Client: My target is a BolA family transcriptional regulator from Alphaproteobacteria: MGLEQQINDALVSALSPTALAVINESHKHAGHSGDDGSGESHWRVEITAPALDGKSRIAKHRAIHAALGTDIIGRIHALSLQIS

The starting design is a 73-residue minibinder: SKKKVVRRKRKALELVPETLSEEQEEIKEFMNYLLNGPDGGGPPPYLKLSEEELEEMLEDFLEILGIDEEDVQ

A model of the two together, with the target as the first chain:
Amino acid sequence: MGLEQQINDALVSALSPTALAVINESHKHAGHSGDDGSGESHWRVEITAPALDGKSRIAKHRAIHAALGTDIIGRIHALSLQIS
Amino acid sequence: SKKKVVRRKRKALELVPETLSEEQEEIKEFMNYLLNGPDGGGPPPYLKLSEEELEEMLEDFLEILGIDEEDVQ
Repeated sequence: MGLEQQINDALVSALSPTALAVINESHKHAGHSGDDGSGESHWRVEITAPALDGKSRIAKHRAIHAALGTDIIGRIHALSLQIS
Repeated sequence: SKKKVVRRKRKALELVPETLSEEQEEIKEFMNYLLNGPDGGGPPPYLKLSEEELEEMLEDFLEILGIDEEDVQ
């Protein structure tokens, strides 16, 4: 299972989002520091989830970070979050 | 500047009360992670936060932990 599917599954499982986009941005950074050549190093996540309602911005980031878990986090060089 | 925001975050961590709720403890640990990384070796490289995002998170941290903004100037 590819990293895109793992990110998607982790966020769906933990947060039950009403909108979710997992976007591979690795092509924008090919050959840069932190690029491991996998094509799976740089990600953007756009997410809307009722489970995040009422949380501060820092708590929303924490919740998403926790939902991904250390395995997924350890495989990503860069993560950009858009939370709506 | 990001250096000023980082300095204010480090000062805020020094001012955290000794008695914290479970939620406050989790947020404190996450702020420390954002500043120092999982092993204390520096901020994790995969989180690209703008100066604005860093300031917004600091504001939320201060509110959650009950820290006066004037004390971290």

Where do they meet?

Consultant: On a target helix carrying Arg57, Ile58, His61, Arg62 and His65, and the neighbouring stretch from Ile73 into the strand at Leu79. The binder's second helix lays Phe30 against that target helix, its third brings acidic residues to Arg57, and the loop between them reaches the strand. Every structure and change in binding I describe is a prediction, with no measurement behind it. Each variant is compared with the template, the best binder so far.

Client: What about histidine in place of Tyr46 and isoleucine in place of Leu49?

Consultant: The variant ranks about level, so the template stays. In the binder's loop, histidine gives up tyrosine's hydrogen bonds to target His65, His77 and Leu79, while binder Leu47 moves against His65. Those bonds seem dispensable, as does Leu49's faint contact.

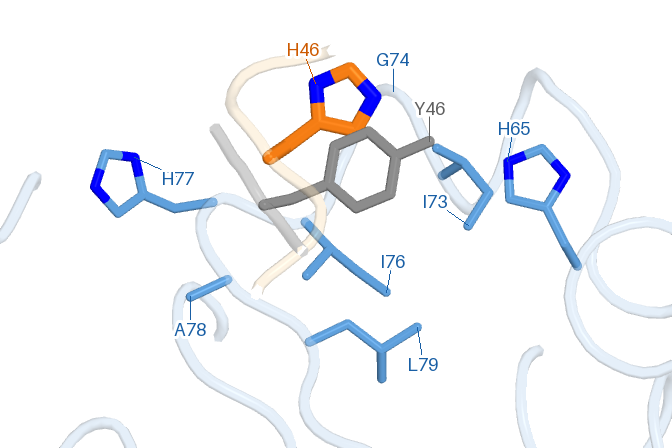
Histidine in place of Tyr46 near target His65, Ile73 and His77, with the old side chain gray, the new orange and the target's residues blue. Each close-up shows one of several predicted models, with close polar atoms joined by dashes; only those that persist from model to model count as bonds in the text.

Client: Leucine in place of Ile27, asparagine in place of Pro45 and isoleucine in place of Tyr46?

Consultant: Predicted binding is much the same, and nothing is kept. Leu27 touches target Ala59 but loses Ile58, and position 45 stays peripheral. Ile46 still covers target Ile73, Ile76 and Ala78, suggesting that patch needs no aromatic ring.

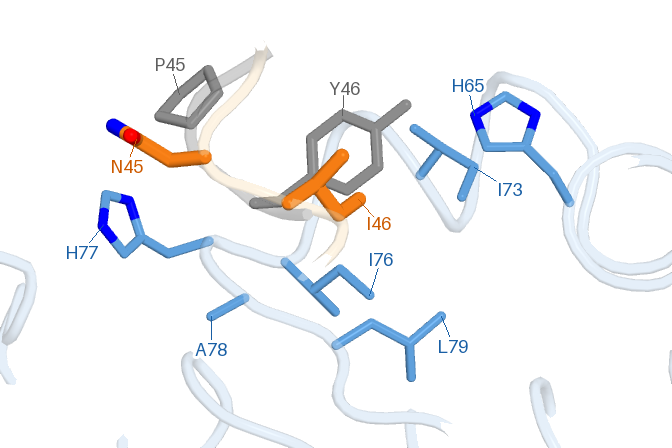
Isoleucine in place of Tyr46 and asparagine in place of Pro45, near target Ile73, Ile76 and Ala78.

Client: Glutamine in place of both Phe30 and Glu56, with tryptophan in place of Tyr46?

Consultant: That scores below the template, with no reliable pose. Phe30 lies against target Ile58, His61, Arg62 and His65, a surface polar glutamine may cover poorly, but any of the substitutions could be responsible.

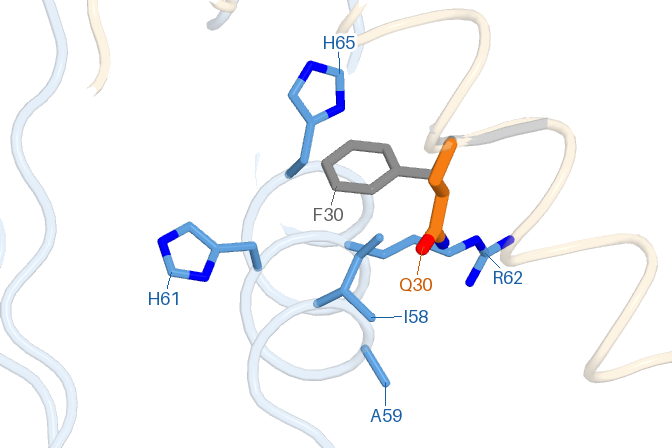
Glutamine in place of Phe30, overlaid on the template's pose, near target Ile58, His61, Arg62 and His65.

Client: And glutamine in place of Phe30 with phenylalanine in place of Glu26?

Consultant: It is less likely to bind, by the model, and its placement is uncertain. Binder Glu26 can no longer form its salt bridge to target Arg62, though suspicion also falls again on losing Phe30.

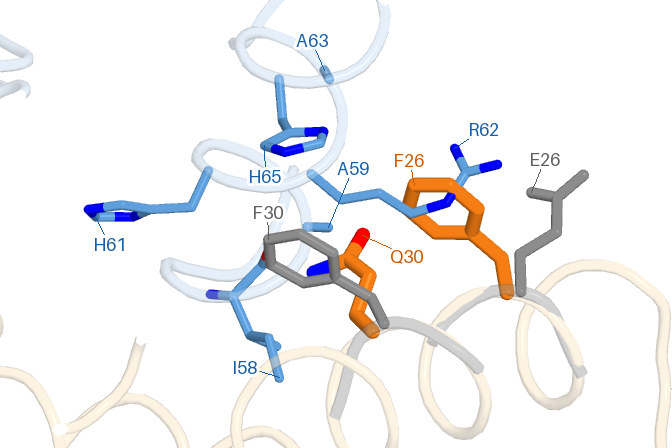
Glutamine in place of Phe30 and phenylalanine in place of Glu26, overlaid on the template's pose, near target Ile58 and Arg62.

Client: Serine in place of Tyr46 and glutamine in place of Asp60?

Consultant: This ranks lower and has no dependable pose. Serine may be too small to cover target Ile73 and Ile76, or glutamine too long to reproduce Asp60's hydrogen bond to the backbone of target Arg57.

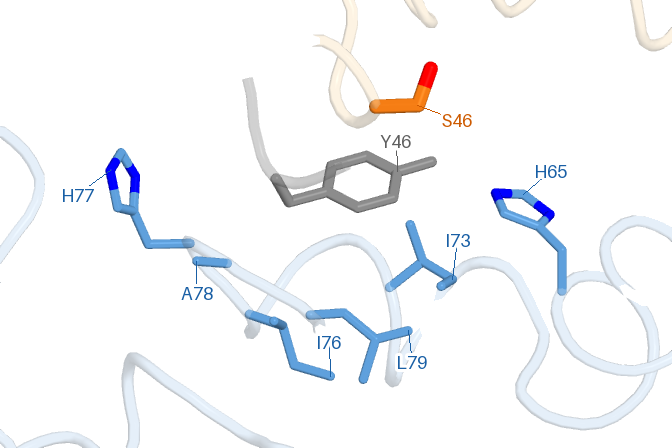
Serine in place of Tyr46, overlaid on the template's pose, near target His65, Ile73 and Ile76.

Client: Alanine in place of Glu26, isoleucine in place of Met57 and serine in place of Asp60?

Consultant: It is predicted to bind far better and becomes the template. Salt bridges to target Arg62 and Arg57 go, but Ser60 hydrogen-bonds to the backbone of both Arg57 and Ile58; a small hydroxyl plausibly suits the start of that helix. Binder Ile57 keeps methionine's contacts with target Ile58 and His61.

The pose also shifts. Binder Lys48 now bonds to the target backbone at Ile73 and Ile76, while Met31, Tyr33 and Tyr46 each lose a contact. No substitution can be credited alone.

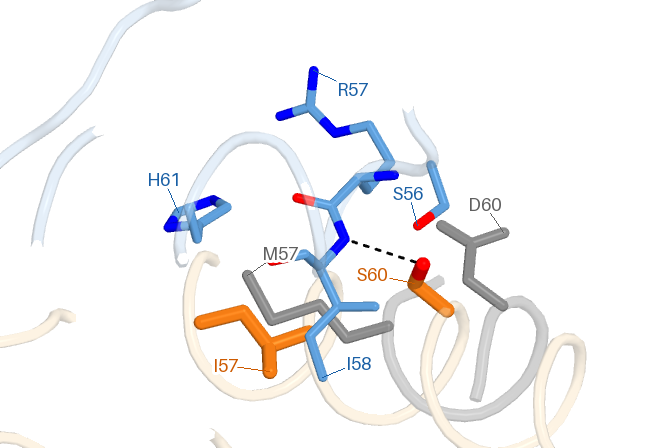
Serine in place of Asp60 and isoleucine in place of Met57, near target Arg57, Ile58 and His61.

Client: Threonine in place of Ser21 and aspartate in place of Ile27?

Consultant: The variant ranks higher, and both carry forward. Asp27 still touches target Ile58 and adds a salt bridge to Arg62, as does binder Glu23. Thr21 makes no lasting contact, so charge pairing is the likelier cause.

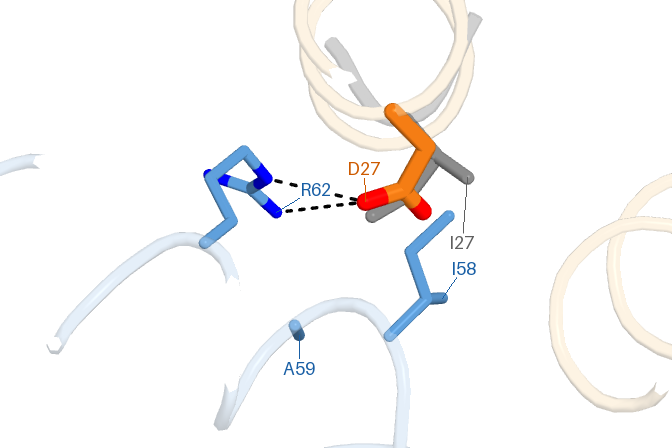
Aspartate in place of Ile27, near target Ile58, Ala59 and Arg62.

Client: Glutamine in place of Glu23 and tryptophan in place of Glu56?

Consultant: Predicted binding is far worse, with no trustworthy pose. In the template, Glu23 pairs with target Arg62, while Glu56 lies against Arg57 and hydrogen-bonds to His61. Removing both acids probably suits this basic surface poorly.

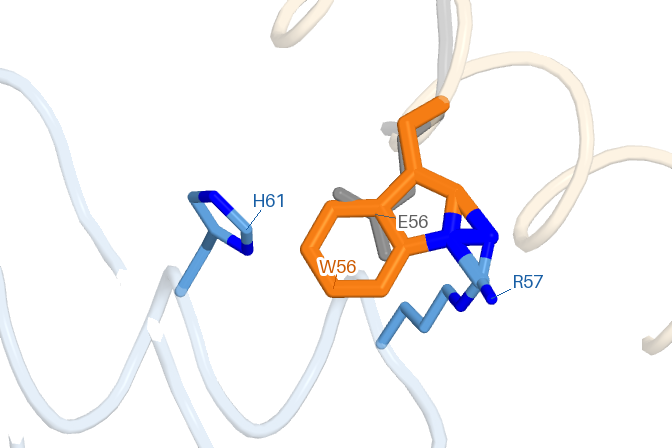
Tryptophan in place of Glu56, near target Arg57 and His61.

Client: Asparagine in place of Glu53 and glutamate in place of Leu62?

Consultant: It scores far below the template. The contacts don't explain this: Asn53 keeps the hydrogen bond to target Leu81's backbone and adds packing against His61 and Leu81. Binder Leu62 is off the interface, so a charge there might disturb the binder's own fold.

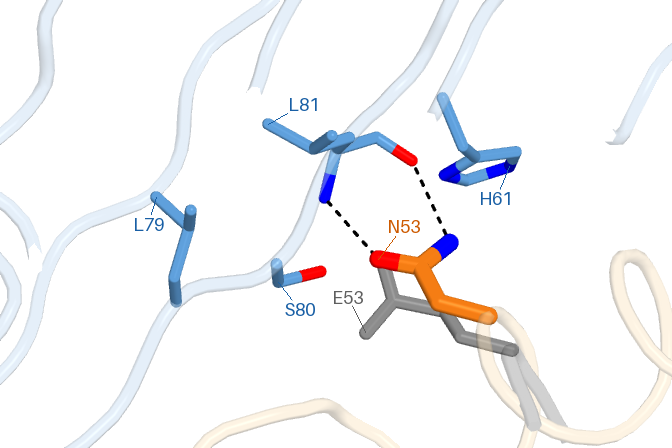
Asparagine in place of Glu53, near target His61 and Leu81.

Client: Suppose asparagine in place of Glu53 comes with proline in place of Leu47?

Consultant: That ranks lower. Pro47 gains packing against target His65, Ile73, Ile76 and Leu79, but binder Lys48 trades its hydrogen bonds to Ile73 and Ile76 for a backbone bond to His77. Rigid proline may reshape the loop unfavorably.

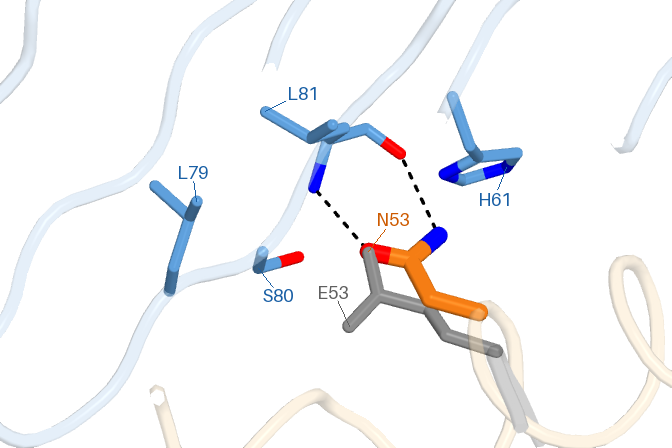
Asparagine in place of Glu53, beside target His61, Leu79 and Leu81.

Client: Those two substitutions again, plus valine in place of Gly40?

Consultant: This too scores below the template. Val40, in the loop, makes no lasting contact, and binder Lys48 rearranges the same way.

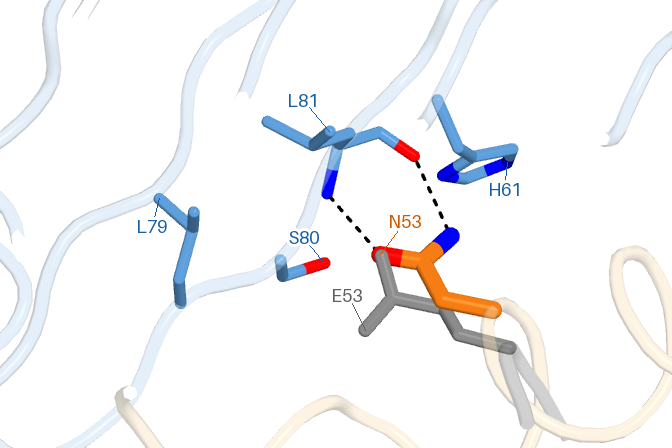
Asparagine in place of Glu53, with target His61, Ser80 and Leu81.

Client: Asparagine in place of Glu53 with valine in place of Ile64?

Consultant: The model finds it more likely to bind, making it the new template. Val64 rests against target Ile58, which isoleucine only grazed. Asn53 packs as before, and binder Leu49 and Ser50 engage target Leu79, the latter backbone to backbone. The earlier setbacks with Asn53 therefore probably came from its companions.

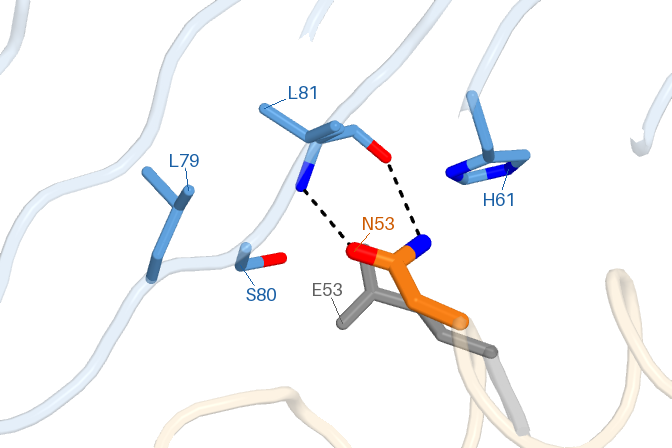
Asparagine in place of Glu53, alongside target His61 and Leu79 to Leu81.

Client: Methionine in place of Lys48 and tryptophan in place of Glu56?

Consultant: It ranks far lower. Methionine lacks lysine's amine and loses the hydrogen bonds to the target backbone at Ile73, Gly74 and Ile76. Trp56 touches target His61 without glutamate's hydrogen bond, and binder Glu59 and Glu63 lose their salt bridges to Arg57. Either loss could matter.

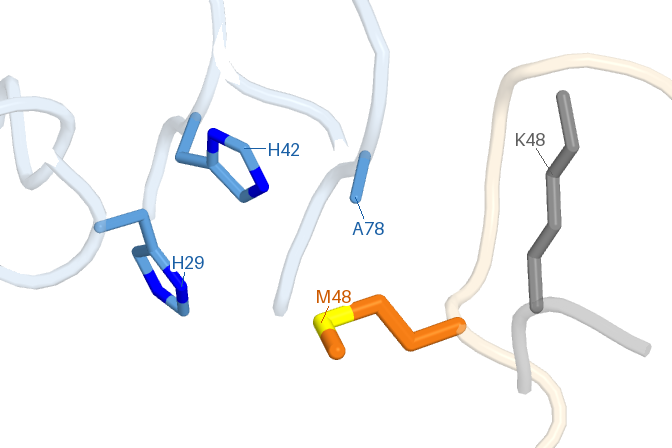
Methionine in place of Lys48, with the old binder overlaid on the new pose, near target His29, His42 and Ala78.

Client: Lysine in place of Ala26, proline in place of Leu47 and glutamine in place of Glu55?

Consultant: The variant is predicted to bind worse. Lys26 puts a positive charge beside target Arg62, probably repelling it, and Pro47 again coincides with binder Lys48 losing its bonds around target Ile73. Gln55 stays off the interface.

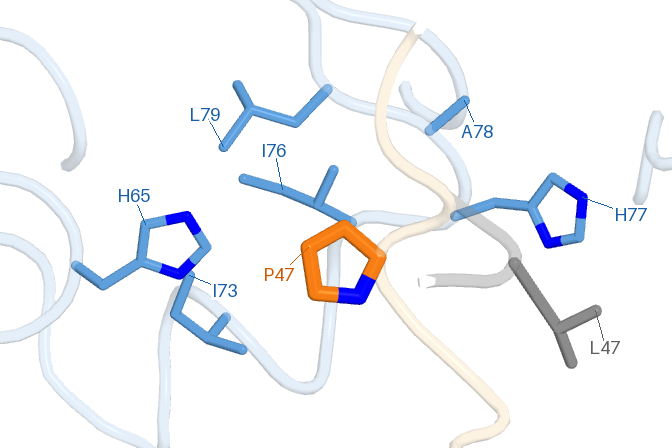
Proline in place of Leu47, with the old binder overlaid on the new pose, near target Ile73, Ile76 and Leu79.

Client: Aspartate in place of Glu59 and isoleucine in place of Glu63?

Consultant: Binding is far less likely, by the model. Both positions lose their salt bridges to target Arg57: isoleucine is uncharged, and aspartate may be too short. Binder Lys48 also sheds some contacts.

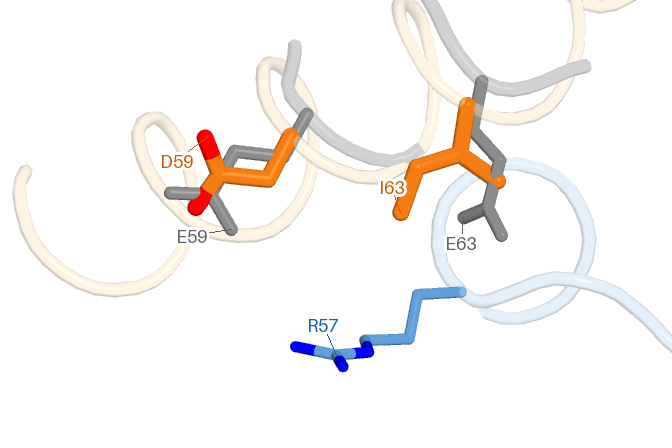
Aspartate in place of Glu59 and isoleucine in place of Glu63, near target Arg57.

Client: Methionine in place of Leu49 and lysine in place of Glu59?

Consultant: It scores about even with the template, which stays. Met49 only brushes target His65 and Leu79. The same bridges to target Arg57 vanish, but binder Glu56 forms one instead, which may compensate.

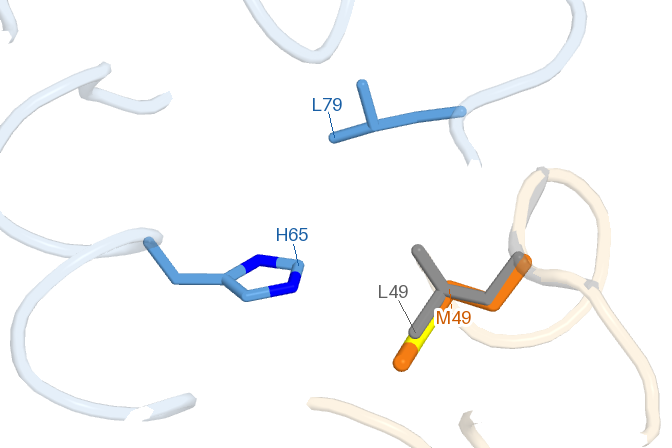
Methionine in place of Leu49, near target His65 and Leu79.

Client: Valine in place of Phe30 and arginine in place of Lys48?

Consultant: That ranks far lower and cannot be placed confidently. Valine probably cannot span the target helix as phenylalanine does, and arginine's broad tip may not fit where lysine meets the target backbone. Their effects can't be separated.

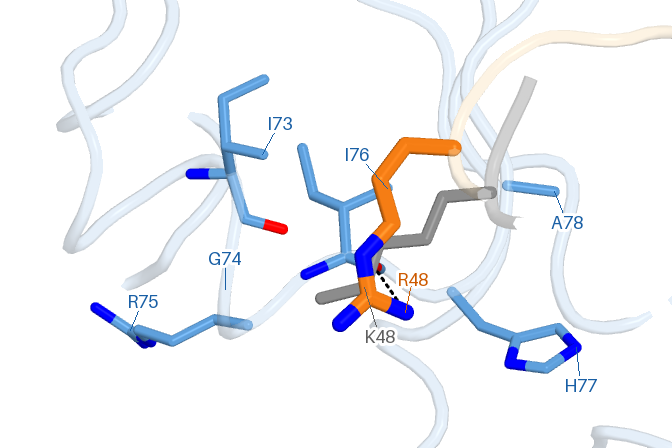
Arginine in place of Lys48, near target Ile73, Gly74 and Ile76.

Client: Proline in place of Asp27, isoleucine in place of Met31 and tyrosine in place of Ile57?

Consultant: It is predicted to bind far worse, leaving the pose unresolved. Proline removes a partner for target Arg62 and may distort the binder's second helix, while tyrosine may crowd target Ile58 and His61. Met31 has no lasting contact to lose.

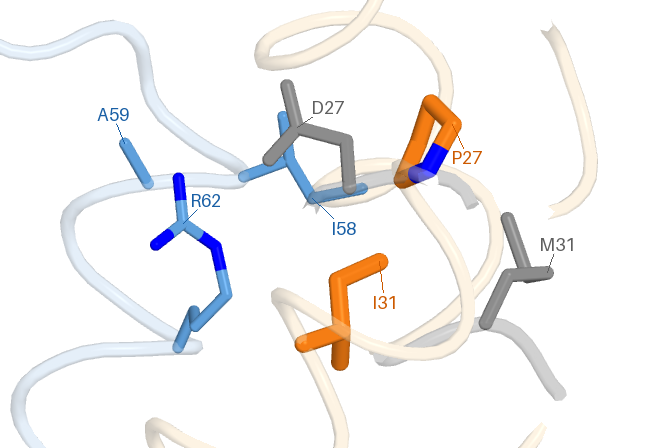
Proline in place of Asp27 and isoleucine in place of Met31, overlaid on the template's pose, near target Ile58 and Arg62.

Client: Threonine in place of Pro38 and arginine in place of Ser60?

Consultant: This scores far below the template. Arg60 loses serine's backbone bonds to target Arg57 and Ile58, probably being too large and too positive there, and binder Lys48 and Leu49 lose contacts. Pro38 only skims target Thr70, though replacing it could alter the loop.

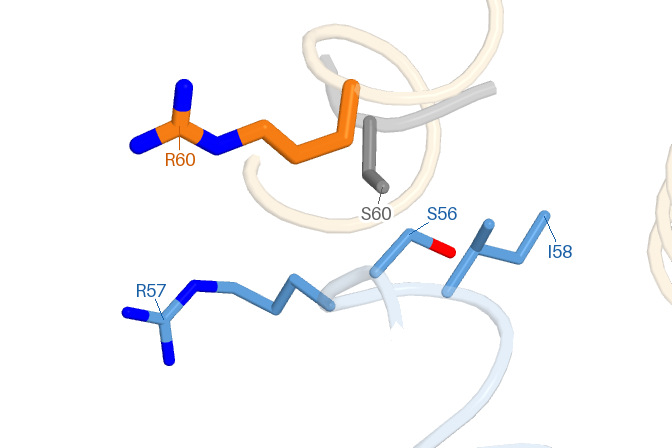
Arginine in place of Ser60, near target Ser56, Arg57 and Ile58.

Client: Which design comes out best?

Consultant: The template carrying Thr21, Ala26, Asp27, Asn53, Ile57, Ser60 and Val64. It ranks far above the start, with a confidently predicted interface: SKKKVVRRKRKALELVPETLTEEQEADKEFMNYLLNGPDGGGPPPYLKLSEENLEEILESFLEVLGIDEEDVQ

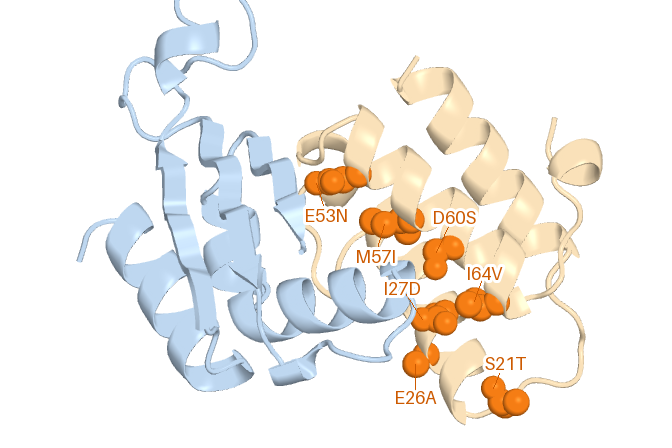
The final complex, with the target pale blue, the binder pale orange and side chains that differ from the start as orange spheres.

Client: So what does this target want from a binder?

Consultant: The predictions favor a hydrophobic centre, with binder Phe30, Ile57, Phe61 and Val64 around target Ile58, and a small hydrogen-bonding Ser60 at the start of that helix. They favor acids on either side: binder Glu23 and Asp27 for target Arg62, and Glu59 and Glu63, or perhaps Glu56, for Arg57. Along the target's loop and strand, they favor bonds to exposed backbone from binder Lys48, Ser50 and Asn53. Binder position 46 looks tolerant, at least in the starting pose.

Because substitutions come in groups, individual blame is an inference. Still, the predictions argue against losing the binder's ring at 30 or lysine at 48, bulk at 56, 57 or 60, proline at 27 or 47, positive charge at 26, an acid at 62, and leaving target Arg57 without an acidic partner.